# A nanobody against an MdcG domain protein

The target was a Synergistaceae protein containing a phosphoribosyl-dephospho-CoA transferase MdcG C-terminal domain. Its site was a largely helical, hydrophobic surface with charged edges.

Target sequence: MKLYKRHDMLDISFEGRARIFFDLMAKAESISMDVLKATILARYHNGYVPGIVRRGDISAYGEVNVGFVYPWRVSDSRLRIANIVYPNEILGVISPYILPYCEYQVESRCMAALKDVSLLLEAQKGHIGVIGSAALEIVTGYCYTDGNSDLDLIIQGQTLCDLTETYTVLAQIGQKHRVKIDAEVQLRNGYGIKADELFIGSQTLLGKSLCDVRLFNRENIIETLNSQEEFTWKLSQESQEKS

Starting nanobody: QVQLQESGGGLVQAGGSLRLSCAASGGTGSLVAMAWFRQAPGKAREFAAGIFVEEDYTDYEDSVKGRFTISRDNAKNTMYLQMNSLKPEDTAVYYCAALYESRPSGDEIGDFPFYWGKGTQVTVSS

Backbone model:
């Protein structure tokens, strides 16, 4: 059974999208027609909206909890759908760690900041990914970012020393572009923590996993970071692709 | 305004067959999807069979696969549900539903009007 990580973006088959649509139609009295329209409309748009892996109840049969976030808004909020997908409905997986280095249009301060991340932190390729509105914009080609969008990043495989340097560069990029940069640090224990909480010196930090949320002691977080194996850049010819 | 006219319901013995029809009339825009839903007494309405028109894609709820067949007559804008090997648990009111896409008039998002028929009773006796 394939195991997916939080923030992975799943390419869902037409069959899966149709199943979700008909399920929503059956429940139309309990959900808005705008949600049904968004599901259909996303089918016709270039770059089909992906299913984003989210926290949820553990399935015994490999079902995956996903969220769909659509590019248009109703009452100042983007339309969102939560559902499950089955393994046979998943055509592919896009990791957030490849996205900063893809081809994309730079039409917002958020995307300009992301471009600087990819250039100024090139040595950290594979360790810094993008999530949220910017990630969706890259994957779908739809305009998810605007002049008020934060840049949401995800970081993996860094020691405290590397992370401190990364955090400093991110602060400089955020100031340059007048963009708030929010970074989530992925720990080997399967939990993500906010970088800001770590660098403001909090004694306890909130960690989020695929299954739950819990509090961590600061000292344990630092030890976990410093015990991570570093990625070897030289001679790494083995496939790092997800299947 | 689209009107959906269902027909073909009735009483049948277990193992028998019925053919439901849903004729769509009126309205503007392109037909995107049509489907049959059913609601047994005291139960929530559930999907039975559906078709996406442009993709010519049909889908069925697991309990009816192999027994029910959905089809369309494009010339008449009519959808059919052929129901074979009927079981008492197929007893329900069957509703036709249709989703249209109206062309946008300057909006980012088009209008997708959604219509239900009044339903037709299917009763399968043991």
């Amino acid at each position: 059974m394939k195991l997916y990580k939080r923030h992975d973006m799943l390419d869902i088959s037409f069959e899966g999208r149709a199943r979700i649509f008909f399920d929503l139609m059956a429940k139309a009295e309990s959900i808005s027609m705008d949600v049904l329209k968004a599901t259909i409309l996303a089918r016709y748009h270039n770059g089909y909206v992906p299913g984003i892996v989210r926290r949820g109840d553990i399935s015994a049969y490999g079902e995956v909890n996903v969220g769909f976030v659509y590019p248009w808004r109703v009452s100042d909020s983007r339309l969102r759908i939560a559902n499950i997908v089955y393994p046979n409905e998943i055509l592919g997986v896009i990791s957030p760690y490849i996205l900063p280095y893809c081809e994309y249009q730079v039409e917002s301060r958020c995307m300009a900041a992301l471009k600087d991340v990819s250039l100024l932190l090139e040595a950290q390729k594979g360790h810094i990914g993008v999530i949220g509105s910017a990630a969706l914009e890259i994957v779908t080609g739809y305009c998810y970012t605007d002049g008020n969008s934060d840049l949401d990043l995800i970081i993996q495989g860094q020691t405290l020393c590397d992370l401190t340097e990364t955090y400093t560069v991110l602060a400089q990029i955020g100031q340059k572009h007048r963009v708030k940069i929010d970074a989530e640090v992925q720990l080997r224990n399967g939990y993500g923590i906010k970088a800001d909480e770590l660098f403001i010196g909090s004694q306890t930090l909130l960690g989020k996993s695929l299954c739950d949320v819990r509090l961590f002691n600061r000292e344990n977080i630092i030890e976990t970071l410093n015990s991570q194996e570093e990625f070897t850049w030289k001679l790494s010819q083995e496939s790092q692709e997800k299947s | 305004q689209v009107q959906l006219q269902e027909s073909g319901g009735g009483l049948v013995q277990a193992g028998g067959s019925l053919r439901l029809s849903c004729a769509a009339s009126g309205g503007t825009g392109s037909l995107v999807a049509m489907a049959w839903f059913r609601q047994a007494p005291g139960k929530a309405r559930e999907f039975a069979a559906g078709i996406f028109v442009e993709e010519d894609y049909t889908d069925y709820e697991d309990s009816v696969k192999g027994r029910f067949t959905i089809s369309r007559d494009n010339a008449k804008n009519t959808m059919y549900l052929q129901m074979n090997s009927l079981k008492p648990e197929d007893t329900a009111v069957y509703y036709c539903a249709a989703l249209y896409e109206s062309r946008p008039s300057g909006d980012e998002i088009g209008d997708f009007p959604f219509y239900w028929g009044k339903g037709t009773q299917v009763t399968v006796s043991s």

Numbering runs sequentially along each chain, without an antibody scheme. All structures and outcomes were computed, and none was checked by experiment.

At the start, the nanobody's CDR2 covered the target's F14, A18, F21 and F22, while CDR3 lay across target M25, M33, I40 and L41. Binder E55 and D111 formed salt bridges with target R43 and K37, respectively. Each mutant was built from the running best, initially this design, and compared with it. All replacements were in the binder.

## The aromatic patch around target F21 and F22

The first mutant, F52M with Y57F, was predicted to bind more weakly. Binder F52 had nestled among target F14, A18, F21, F22 and I40, with Y57 beside it against F14, E15 and A18. The mutant could not be placed reliably, so losing either the ring at 52 or the hydroxyl at 57 may have mattered.

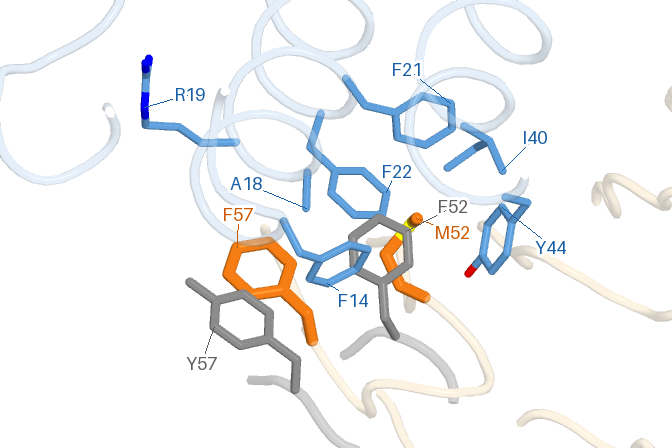
F52M and Y57F near target F14, A18, F21 and F22, with old side chains gray, new ones orange and target residues blue. Only one of the repeated predictions is pictured each time, with dashes for its possible hydrogen bonds; the text goes by what most predictions agree on, which may be fewer bonds.

With M34H and G50A, predicted affinity was much lower. Both original residues had only grazed target F22, which explains little about why no dependable binding position emerged. These positions usually help shape the nanobody's own fold, which may have been disturbed.

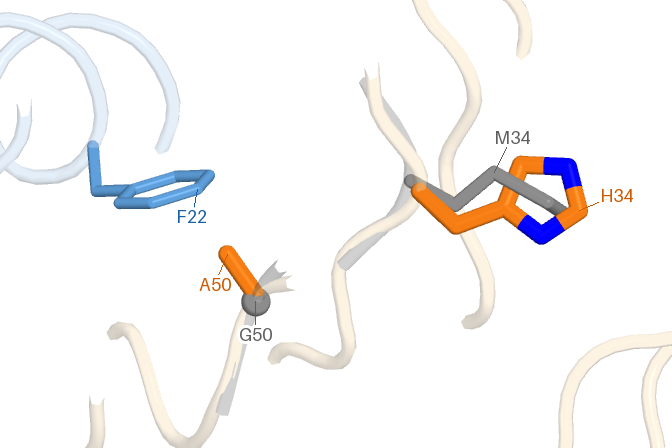
G50A and M34H near target F22, overlaid on the earlier pose.

G50N with F52Y was predicted to be very damaging. Both added polar groups and bulk near target F22, plausibly a poor match for a tight hydrophobic patch, though the modelled complex was too uncertain to show this.

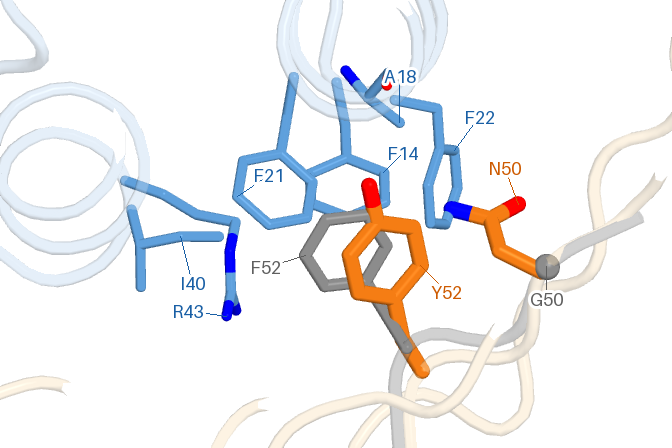
F52Y and G50N near target F21, F22 and I40, overlaid on the earlier pose.

## CDR3 and the neighboring loops

Predicted affinity fell sharply with L99E and I109M. Binder L99 had rested against target F21 and I40, and I109 against L41 and W72. No trustworthy pose remained. Burying a carboxylate at 99 seemed the likelier cost, but the methionine could have contributed.

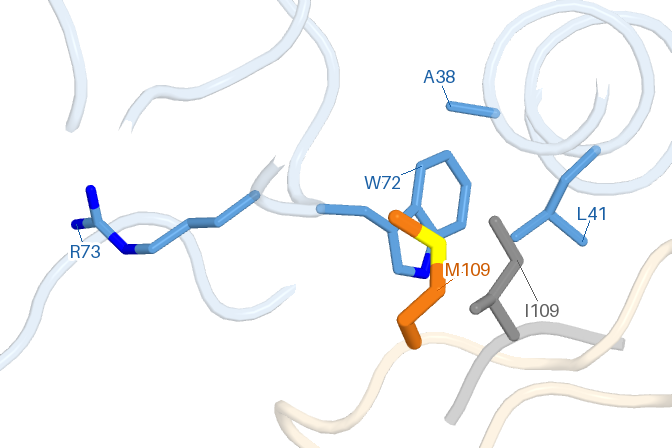
I109M near target A38, L41 and W72.

The A33Y and F114L mutant was predicted to bind far more weakly. Binder A33 had just brushed target F21, while F114 had covered target M25 and M33. With the placement unresolved, crowding by tyrosine and reduced coverage by leucine were both possible causes.

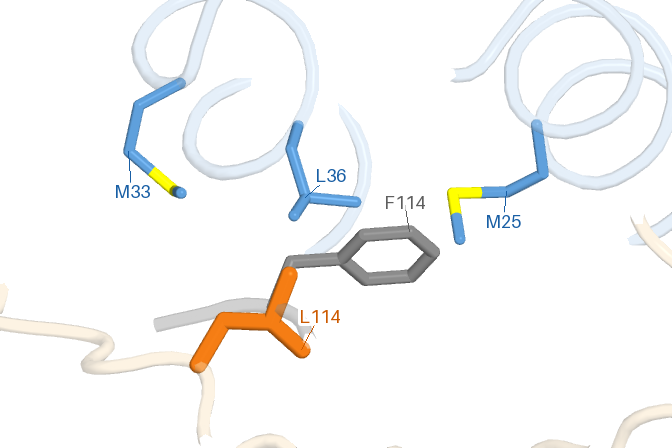
F114L near target M25, M33 and L36.

Y57M with D111E was predicted to be damaging. It removed the ring lying against target F14, E15 and A18 and lengthened the acid paired with target K37. The charge was preserved, but the pose was too doubtful to tell whether the salt bridge survived.

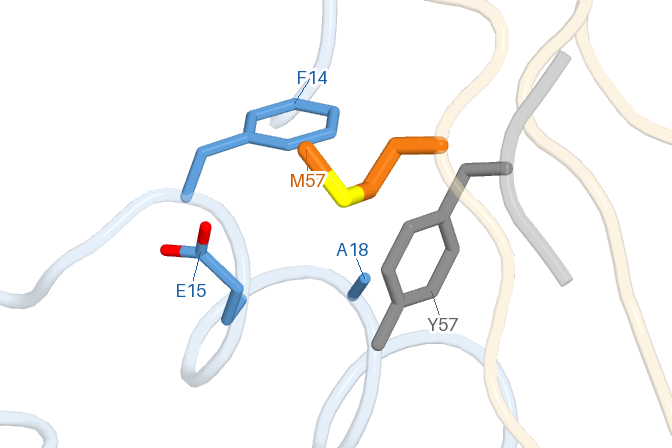
Y57M near target F14, E15 and A18.

For F52V with I109W, predicted affinity dropped steeply and no clear docking arrangement appeared. Valine may have left a gap in the target's aromatic patch, while tryptophan may have been too large beside target L41 and W72.

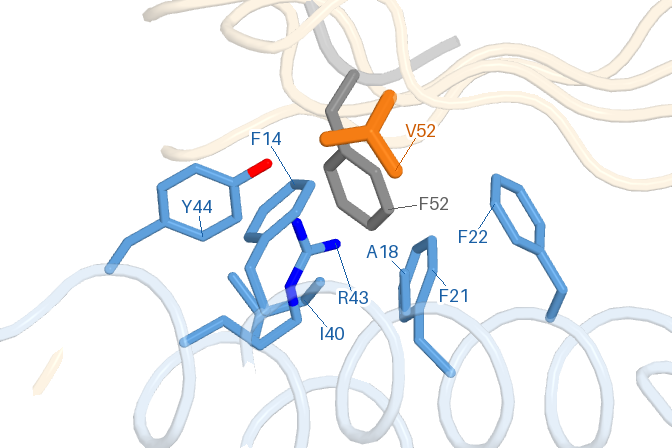
F52V near target F14, F21, F22 and I40.

I109L with F114L was predicted to be advantageous and became the running best. Binder L109 kept its predecessor's contacts with target L41 and W72, while L114 retained target M25 but let go of M33. The contacts did not explain the gain, and neither replacement could be credited alone. Since leucine was acceptable at 114 here, A33Y became the main suspect in the earlier pairing.

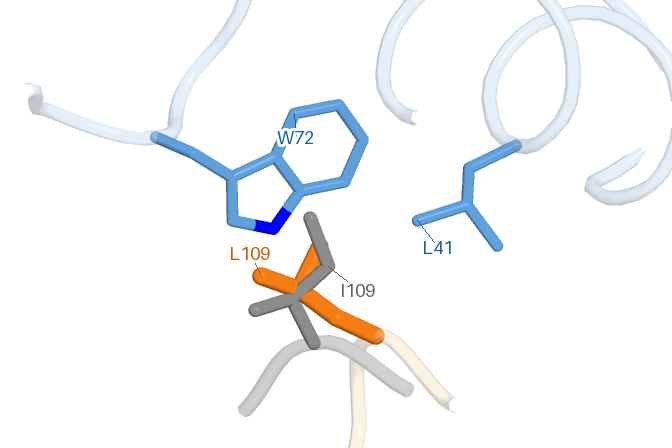
I109L near target L41 and W72.

The next mutant, Y57L with L109V, was predicted to bind much more weakly. It gave up the aromatic ring against target F14 and shortened the side chain reaching target L41 and W72. Both could have loosened the packing, but no reliable pose was available to confirm it.

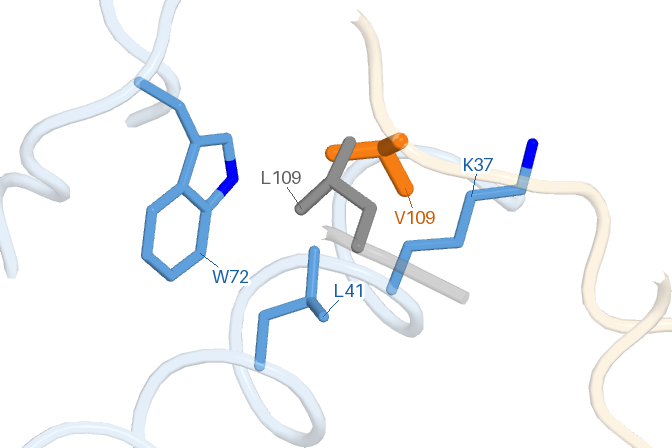
L109V near target K37, L41 and W72.

L99F with L114F was predicted to be tolerated, leaving the running best unchanged. Binder F99 still met target F21 and I40, while the restored F114 shifted from target M25 to A28, M33 and L36. Binder E101 also reached target Y44, and P104 reached L41. These extra contacts brought no net gain, suggesting that this stretch accepted more than one hydrophobic arrangement.

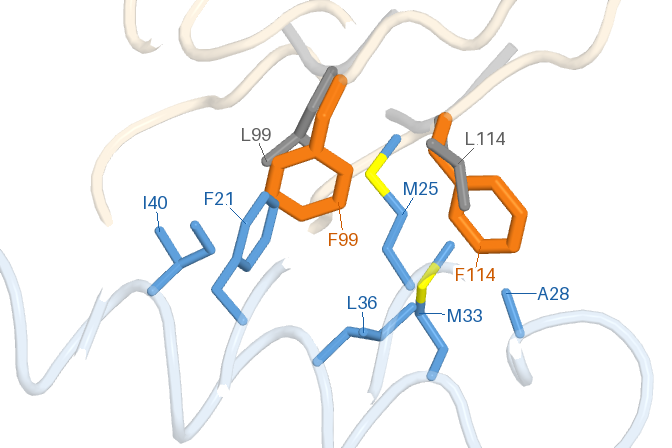
L99F and L114F near target F21, M25, M33 and I40.

Y57W with L109F was predicted to be strongly damaging. Larger rings replaced the side chains facing target F14 and L41, and the binder's position became uncertain. Either site may have lacked room for the added bulk.

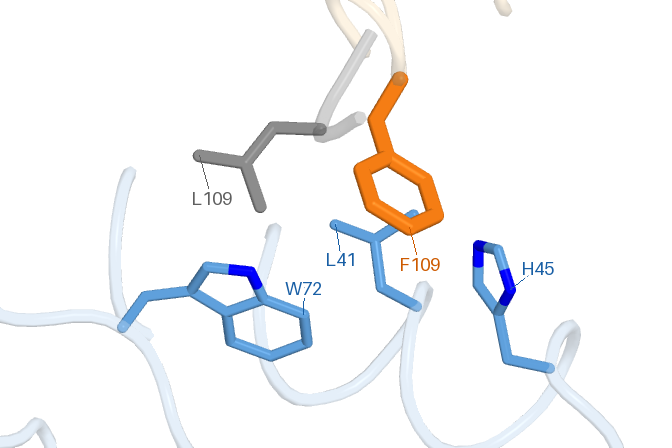
L109F near target L41, H45 and W72, overlaid on the earlier pose.

## The rim around target Y44 and H45

With E101R and D107L, predicted affinity was much higher, and both were carried into the running best. Neither acidic residue had held a steady target contact. Now binder R101 lay against target Y44, while L107 touched Y44 and H45 and made a backbone hydrogen bond to H45. Arginine can lie flat on an aromatic ring and leucine can shield one, so better coverage of this rim probably helped, though their shares were not separable.

Elsewhere, binder V32 met target I40, and framework R45 hydrogen-bonded to the backbone of target A26. Binder L109 lost its contact with target W72.

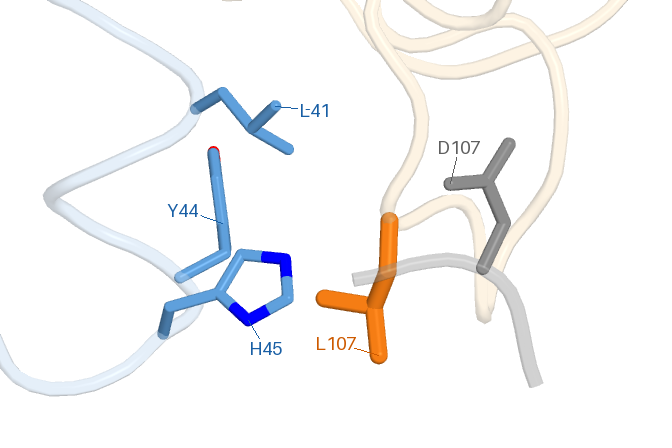
D107L near target L41, Y44 and H45, with the old binder overlaid on the new pose.

## Between the aromatic patch and the rim

The F52D and R101I mutant was predicted to bind far more weakly and had no credible pose. Aspartate put a charge where phenylalanine had met target F14, F21 and F22, probably a costly burial. Isoleucine also removed the arginine that had covered target Y44.

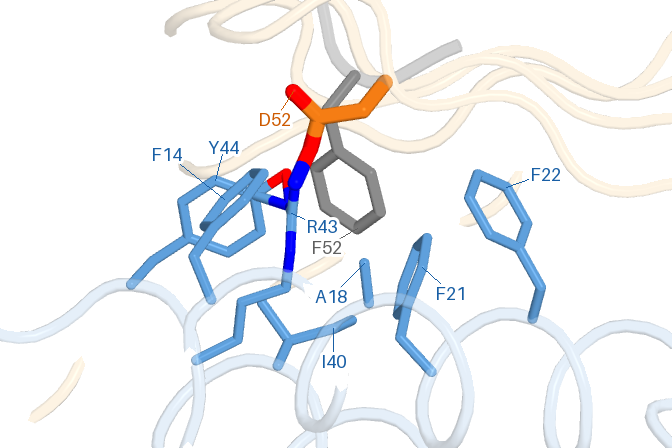
F52D near target F14, F21, F22 and I40.

Predicted affinity was much lower for F52W with E108Y. Binder W52 kept the phenylalanine's contacts and added target R43, while Y108, like the glutamate, only skimmed target L41. However, binder V32 and A33 lost hold of target I40 and F21, and binder R45 lost its hydrogen bond to target A26. The larger ring may have pushed the binder out of its close fit, although Y108 could not be ruled out.

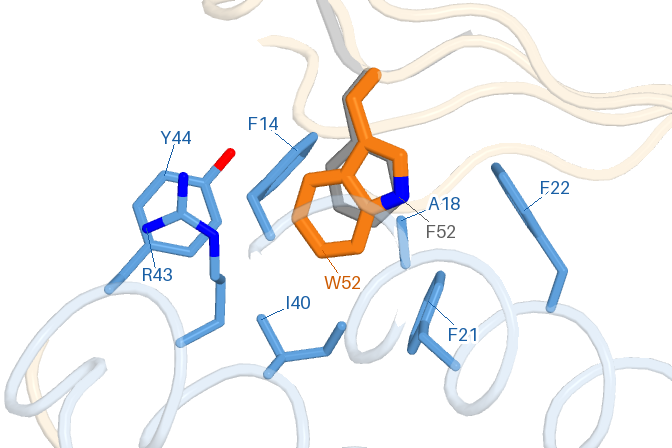
F52W near target F14, F21, F22 and R43.

F52Y with L107P was predicted to be severely damaging, with no settled placement. Tyrosine again brought a hydroxyl into the hydrophobic patch. Proline, rigid and lacking a backbone NH, may have disrupted the loop's hydrogen bond to target H45 and its fit against Y44.

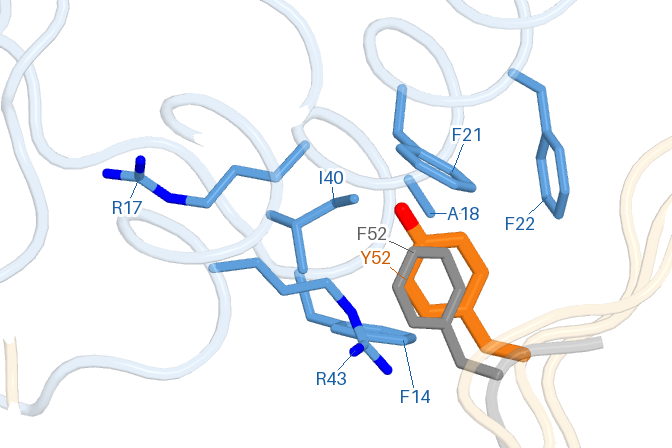
F52Y near target F14, F21, F22 and I40.

## What the predictions favor

The best design carried E101R, D107L, I109L and F114L. It was predicted to bind much more tightly than the start, with moderate confidence in the modelled interface.

Final nanobody: QVQLQESGGGLVQAGGSLRLSCAASGGTGSLVAMAWFRQAPGKAREFAAGIFVEEDYTDYEDSVKGRFTISRDNAKNTMYLQMNSLKPEDTAVYYCAALYRSRPSGLELGDFPLYWGKGTQVTVSS

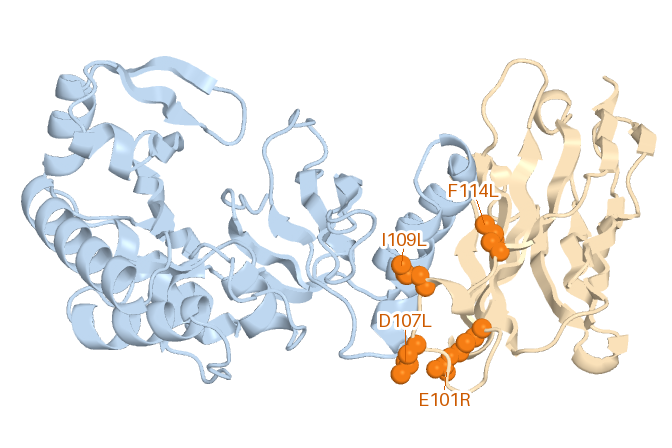
The final complex, with the target pale blue, the binder pale orange and side chains differing from the start as orange spheres.

The predictions favored keeping binder F52 in the target's F14, F21 and F22 patch, with Y57 alongside. Every mutant altering either fared worse, although each carried a second replacement. Binder E54 and E55 supplied acidic partners for target R43 in the final model.

In CDR3, the favored pattern was leucine or phenylalanine at 99 and 114, F112 against target K37, I40, L41 and Y44, and leucine at 109 beside target L41. The only large predicted gain came from R101 and L107 together at target Y44 and H45. The predictions argued, more tentatively, against charge at binder 52 or 99, extra bulk at 33, 50, 52 or 109, and proline at 107.